Nanobody design against a DUF3368 protein

The target is a DUF3368 domain-containing protein from unclassified Betaproteobacteria, and the sequence used may be just one domain of it. The site spans several helices and nearby loops, where arginines and acidic residues lie among nonpolar side chains.

Target sequence: MAEERLVISDASPLIGLAAAHGFKLLRRLFSVVSVTPEVRGEVLADEKLPGAPQLRAALRARWIRVLRGKWPEPEFSRLGEGEASILRAVANLGGDTIVILDDEAVRREAVRLRIAVTGTLGILAVARRRSLIPAVRPHLARLVEHGFYFSQDFARELLRSVGEE

Starting nanobody: EVQLVESGGGQVETGGSLRLSCQASGSIFGLLSMAWFRQRPGKEREFVATILSFSSSTTYGSSVKGRFTISRDNAKSTVYLQMNSLKPEDTAVYYCYAKLLGLSSWGQGTQVTVSS

Predicted complex (target, then binder):
Amino acid sequence: MAEERLVISDASPLIGLAAAHGFKLLRRLFSVVSVTPEVRGEVLADEKLPGAPQLRAALRARWIRVLRGKWPEPEFSRLGEGEASILRAVANLGGDTIVILDDEAVRREAVRLRIAVTGTLGILAVARRRSLIPAVRPHLARLVEHGFYFSQDFARELLRSVGEE
Amino acid sequence: EVQLVESGGGQVETGGSLRLSCQASGSIFGLLSMAWFRQRPGKEREFVATILSFSSSTTYGSSVKGRFTISRDNAKSTVYLQMNSLKPEDTAVYYCYAKLLGLSSWGQGTQVTVSS
């Protein structure tokens, strides 16, 4: 049996990867991904947003799992419920954990806490470097079409990091 | 595996300035969110500053905000920490830090000593 690393995703990366036609990259990169009950509720709350059908299918196939446990601490008064639930889970479960988060303030907090962190665009970059997708640019285009927002400098640096300019 | 090498430490008088550099090896630098931590004698490492990959968004520890500036140059695979208005309490070993998807690195540290 291979070692299992705990990989916990926030709602925005699930929605973003679904919109970008990259949702299954999570399975290919990590085999099993976890969500907190708060994040599950957030993704499933709006059937019209990308991600709800994909999350339900992944839950049925058991490659996305809902973490069990209730952790009221640590308190993260400046974070949303989903994001706070993720950081609490890492704090209480410990171990070799990766969190997938898009909010920059929350990602900075994860780095401060020495938690391994990436986001939607980081997942696409890693997938490209591992040749799981032929290019990142089409996925970025889909994100823009679905209202995901990032600066031109951000996009340029991402493309440069994977050799697409 | 990412290797991180800090440089630029040294001795400086109170009120002075130093610029630390952290050179990263490997082709994944653009993917790395980077941070500086420091450790005073007998104390645990404490957060100093972070800069995210891609967006270059930054956050600072409260004791250094307004005096220190973190920046990155992806073409040179380097992160910088510009330290101004240095105080004796800034005396510490400064460590560069990165972690991404199974890659976790600390540099060896660079000593900063601020004399009265």
């Amino acid at each position: 049996m291979a070692e299992e690393r705990l990989v916990i995703s926030d709602a925005s990366p699930l929605i973003g990867l679904a919109a970008a036609h990259g949702f299954k990259l999570l399975r290919r990169l990590f085999s099993v991904v976890s969500v907190t009950p708060e994040v599950r509720g957030e993704v499933l709350a709006d059937e019209k947003l990308p991600g709800a059908p994909q999350l339900r299918a992944a839950l049925r196939a058991r490659w996305i799992r809902v973490l069990r446990g209730k952790w009221p601490e640590p308190e993260f008064s400046r974070l949303g419920e989903g994001e706070a639930s993720i950081l609490r889970a890492v704090a209480n479960l410990g171990g070799d954990t990766i969190v997938i988060l898009d909010d920059e303030a929350v990602r900075r907090e994860a780095v401060r806490l020495r938690i391994a962190v990436t986001g939607t665009l980081g997942i696409l970059a890693v997938a490209r470097r591992r040749s799981l997708i032929p290019a990142v640019r089409p996925h970025l285009a889909r994100l823009v079409e679905h209202g995901f927002y990032f600066s031109q400098d951000f996009a340029r640096e991402l493309l440069r990091s994977v050799g697409e300019e | 595996e990412v290797q991180l090498v800090e440089s630029g430490g040294g001795q400086v008088e109170t009120g002075g300035s130093l610029r630390l550099s952290c050179q990263a090896s490997g082709s994944i630098f653009g993917l790395l969110s980077m941070a500086w931590f420091r450790q005073r004698p007998g104390k645990e490492r404490e957060f100093v500053a972070t800069i995210l990959s891609f967006s270059s968004s930054t956050t600072y520890g409260s004791s250094v905000k307004g005096r220190f500036t973190i920046s990155r140059d992806n073409a040179k695979s380097t992160v910088y920490l510009q330290m101004n208005s240095l105080k004796p309490e800034d005396t510490a070993v400064y460590y560069c830090y990165a972690k991404l998807l199974g890659l976790s690195s600390w540099g060896q540290g660079t000593q900063v000593t601020v004399s009265s």

All structures and binding outcomes here are computed, and none has been tested by experiment. Numbering runs sequentially along each chain, without an antibody numbering scheme. Each candidate makes substitutions in the template, the best nanobody so far, and is compared with it.

Q: What does tyrosine in place of Leu100, in CDR3, do?

A: It is expected to reduce affinity. Leu100 has no stable contact with the target, and the tyrosine candidate cannot be placed reliably, so contacts offer no explanation. The starting design remains the template.

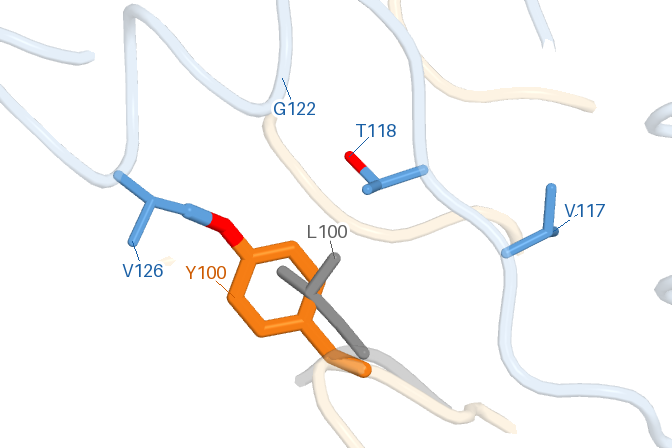
Tyrosine in place of Leu100, with the old side chain gray, the new one orange, and target residues Val117, Thr118, Gly122 and Val126 blue. Throughout, dashed lines are the polar contacts of just the one model drawn; a bond that most other predictions lack is treated as absent in the text.

Q: How does aspartate in place of Ser55, in CDR2, fare?

A: This is a far poorer predicted binder, and it is dropped. Ser55 hydrogen-bonds to the target's Glu104 and rests against its Phe154. No trustworthy binding arrangement emerges with aspartate, plausibly because its negative charge repels the glutamate.

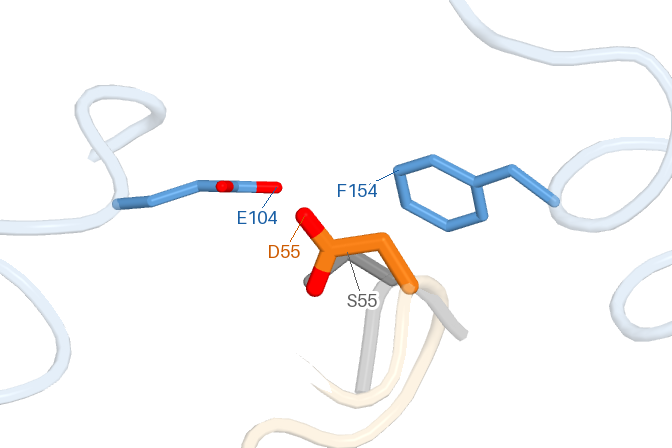
Aspartate in place of Ser55, overlaid on the template's pose beside target Glu104 and Phe154.

Q: What about tyrosine in place of Gly102, in CDR3?

A: The substitution is expected to hurt, so glycine stays. Gly102 only grazes the target's Arg5, and with tyrosine the complex is uncertain. The loop may need glycine's flexibility or lack room for a ring.

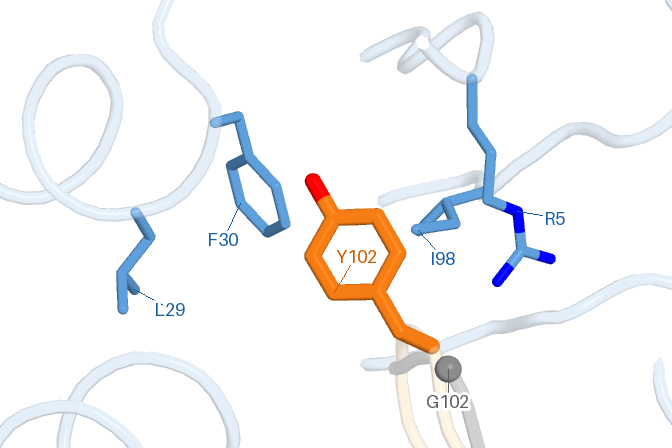
Tyrosine in place of Gly102, near target Arg5, Leu29, Phe30 and Ile98.

Q: What follows from valine in place of Lys99, in CDR3?

A: Valine is expected to enhance affinity, and this candidate becomes the template. Both side chains lie against the target's Ala116, but a compact, uncharged one probably suits this nonpolar spot near arginines better. Elsewhere, the nanobody's Leu31 gains contact with target Ala125 and Ser161, and its Arg45 forms a backbone hydrogen bond to target Arg114. Its Leu101 loses contact with target Ile98.

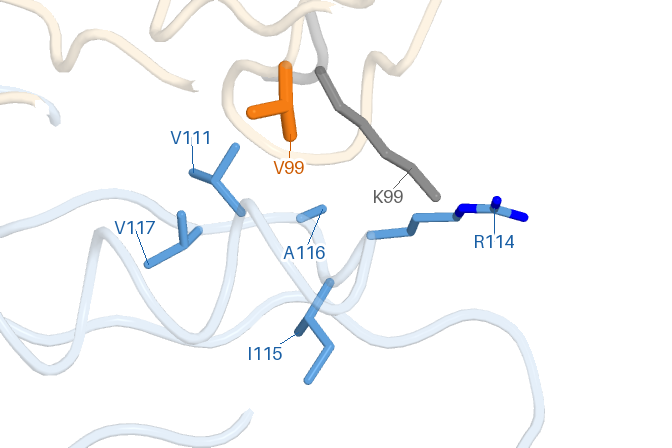
Valine in place of Lys99, with target Val111, Arg114, Ile115, Ala116 and Val117.

Q: How does threonine in place of Leu52, in CDR2, compare?

A: It gives a poorer predicted binder and is set aside. Leu52 nestles against the target's Glu104, Arg107 and Arg108. Threonine keeps two of these partners and adds a hydrogen bond to Glu104, but loses Arg107, while other contacts shift both ways. Leucine's longer nonpolar surface may matter more than the new bond.

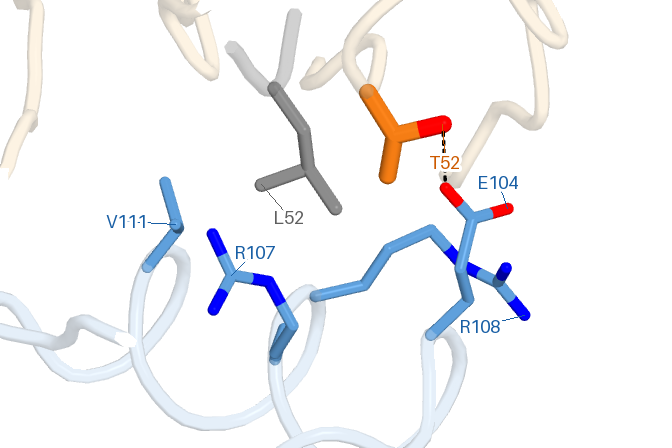
Threonine in place of Leu52, with target Glu104, Arg107, Arg108 and Val111.

Q: What happens with arginine in place of Ser53 and glycine in place of Ser57, both in CDR2?

A: Together they are expected to reduce affinity sharply, and neither is kept. Ser53 brushes the target's Arg107 and Phe154, while Ser57 hydrogen-bonds to its Arg108. The candidate has no dependable modelled fit. Arginine could bring repulsion and glycine removes a hydroxyl, but their effects cannot be separated.

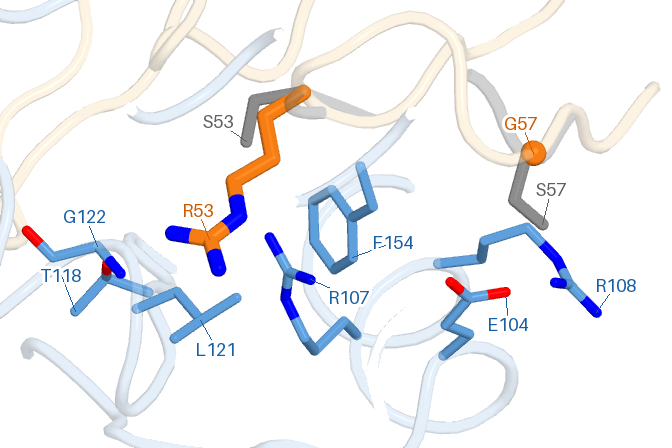
Arginine in place of Ser53 and glycine in place of Ser57, overlaid on the template's pose near target Glu104, Arg107, Arg108 and Phe154.

Q: And tryptophan in place of Leu52?

A: Predicted binding is much poorer, so leucine stays. Its close fit against the target's Glu104, Arg107 and Arg108 gives way to an uncertain complex. Taken with threonine, this suggests a space suited to a medium-sized nonpolar side chain.

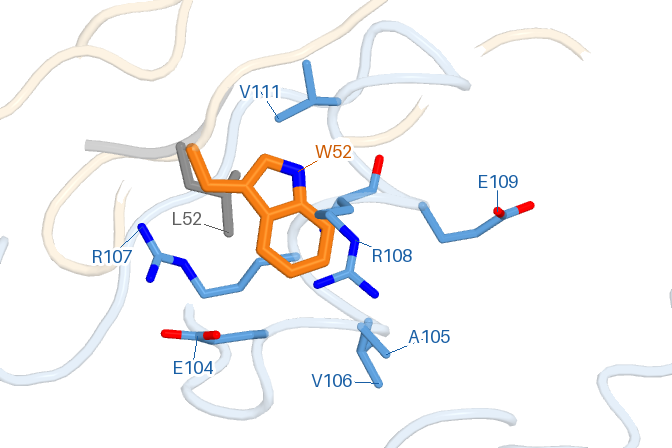
Tryptophan in place of Leu52, overlaid on the template's pose near target Glu104, Arg107, Arg108 and Val111.

Q: What does phenylalanine in place of Val99 do?

A: It is expected to hurt badly, and valine is retained. Val99 sits against the target's Ala116, whereas the phenylalanine candidate finds no convincing placement. Being nonpolar seems insufficient here, as the rigid ring is probably too large.

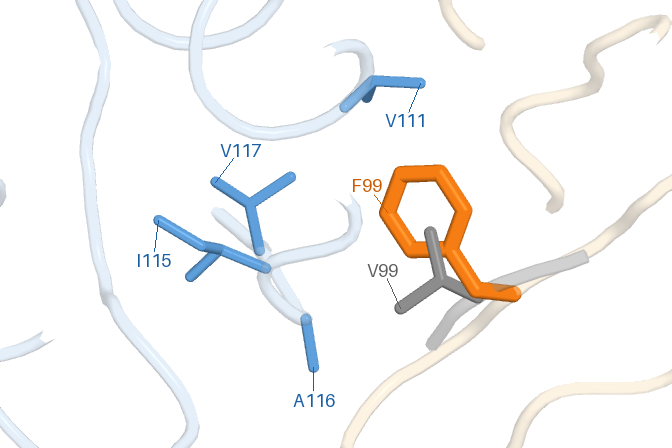
Phenylalanine in place of Val99, with target Val111, Ile115, Ala116 and Val117.

Q: How does histidine in place of Ser57 fare?

A: The result is a far poorer predicted binder, leaving the template unchanged. Serine hydrogen-bonds to the target's Arg108, and no reliable complex is modelled with histidine. Both replacements tried here remove the small hydroxyl group, which may be what that arginine needs.

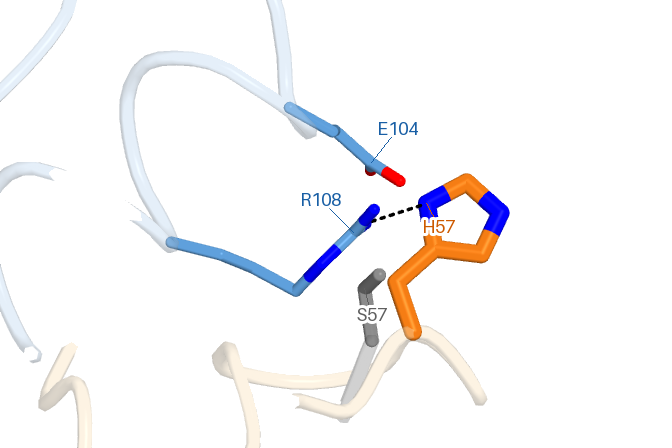
Histidine in place of Ser57, beside target Glu104 and Arg108.

Q: What comes of aspartate in place of Ser33, in CDR1?

A: This substitution is expected to help, and it joins Val99 in the template. Serine makes only glancing contact with the target's Arg107 and Val111. Aspartate forms a salt bridge with Arg107 and settles against Val111. Unlike at position 55, the negative charge here meets a positive partner, which probably explains the gain.

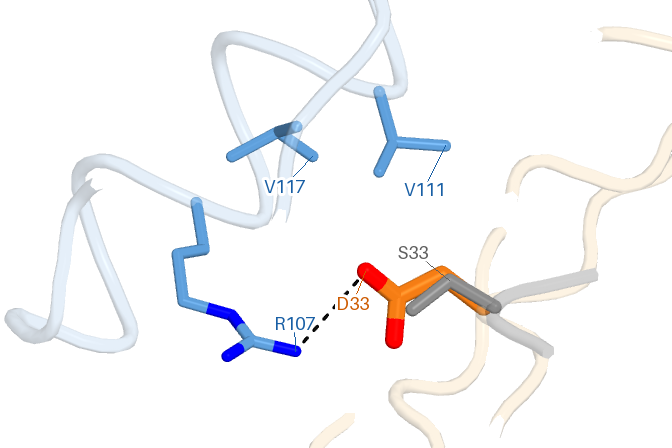
Aspartate in place of Ser33, with target Arg107, Val111 and Val117.

Q: What about tryptophan in place of Leu52 with tyrosine in place of Thr58, both in CDR2?

A: The pair is expected to reduce affinity greatly and is discarded. Leu52 lies against the target's Glu104, Arg107 and Arg108, and Thr58 skims that last arginine. The candidate's position on the target is unresolved. Tryptophan alone already had a similar predicted effect, so little can be said about tyrosine.

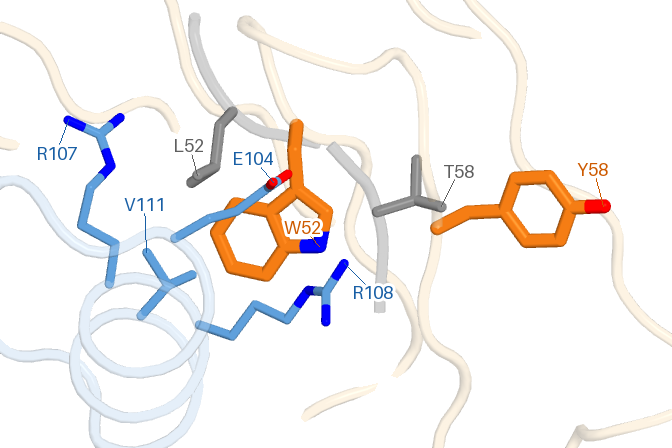
Tryptophan in place of Leu52 and tyrosine in place of Thr58, near target Glu104, Arg107, Arg108 and Val111.

Q: What is the effect of tyrosine in place of Leu32, in CDR1?

A: Predicted affinity is essentially unchanged, and the template keeps leucine. Neither side chain makes lasting contact with the target, which may be why the ring is tolerated.

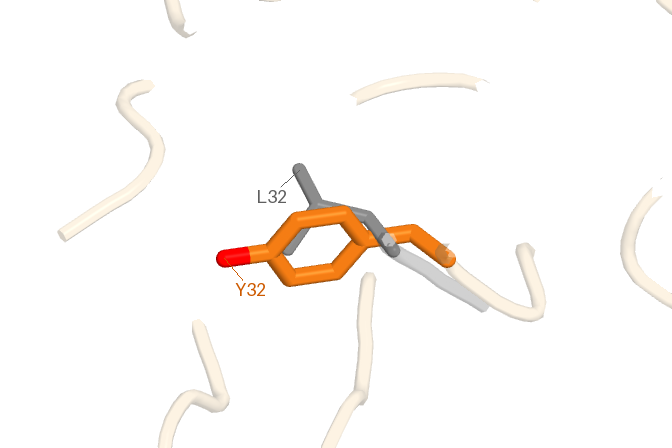
Tyrosine in place of Leu32, with no target residue close enough to draw.

Q: How do phenylalanine in place of Leu52, in CDR2, and threonine in place of Leu101, in CDR3, compare?

A: They make a much poorer predicted binder, so both leucines stay. Leu52 meets the target's Glu104, Arg107 and Arg108, while Leu101 touches its Phe30 and Val126. No credible arrangement is found for the candidate. Crowding at 52, lost nonpolar surface at 101, or both could be responsible.

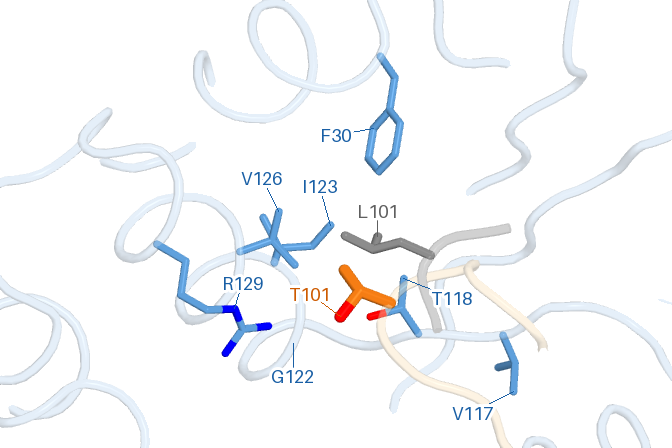
Threonine in place of Leu101, near target Phe30, Gly122, Val126 and Arg129.

Q: What happens with glycine in place of Phe54, in CDR2, and threonine in place of Ser104, in CDR3?

A: The pair is expected to enhance affinity greatly, and both enter the template. Phe54 lies against the target's Phe154 and Leu158, whereas glycine only grazes its Ser151, Asp153 and Phe154. The nanobody's Ser104 has no stable contact, but threonine, with its extra methyl group, reaches target Ala116.

Meanwhile, the nanobody's Leu31 gains target Phe154 and Glu157, and its Ser53 settles against Phe154. Its Ile28 and Thr59 lose packing against target Arg129 and Arg108, respectively. Removing the ring may let neighboring residues move closer, but neither substitution is tested alone, so neither can claim the gain.

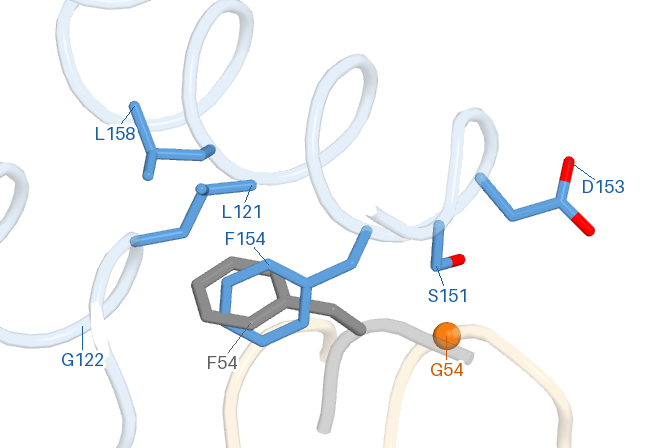
Glycine in place of Phe54, with target Ser151, Asp153, Phe154 and Leu158.

Q: What does lysine in place of Gly54 do?

A: It is expected to hurt, and glycine is kept. Where glycine hardly meets the target, lysine hydrogen-bonds to the backbone of target Tyr149 and lies against its Phe150 and Phe154. However, the nanobody's Ser53 loses its packing on Phe154. As with phenylalanine, a large side chain here may gain contacts at its neighbors' expense.

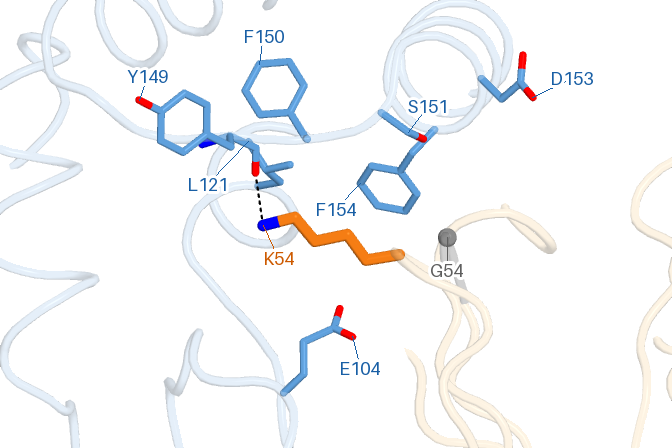
Lysine in place of Gly54, with target Tyr149, Phe150, Asp153 and Phe154.

The best design overall carries Asp33, Gly54, Val99 and Thr104. It is a far better predicted binder than the starting nanobody, with a confidently modelled interface.

Final nanobody: EVQLVESGGGQVETGGSLRLSCQASGSIFGLLDMAWFRQRPGKEREFVATILSGSSSTTYGSSVKGRFTISRDNAKSTVYLQMNSLKPEDTAVYYCYAVLLGLTSWGQGTQVTVSS

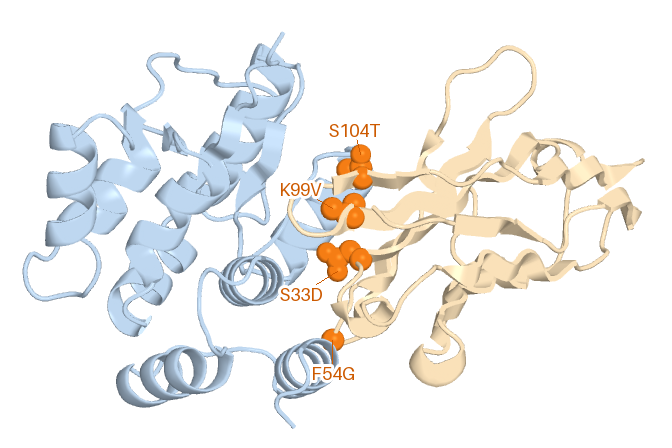
The final complex, with the target pale blue, the nanobody pale orange, and side chains that differ from the start as orange spheres.

Along the target's arginine-rich helix, the predictions favor an acidic side chain at nanobody position 33, facing Arg107, and leucine at 52. Small hydroxyl residues supply hydrogen bonds, from Ser55 to target Glu104 and from Ser57 and Thr59 to target Arg108. The nanobody's Phe37, Phe47, Tyr97 and Trp106 provide aromatic surfaces for target Arg112 and Arg114.

On the nonpolar patches, the predictions favor compact valine at 99 against target Ala116 and Val117, with Leu101 against target Val126 and Leu31 against target Phe154 and Leu158. Glycine at 54 and threonine at 104 are favored as a pair. They argue against a negative charge at 55, threonine or tryptophan at 52, lysine at 54, and rings at 57, 99, 100 or 102.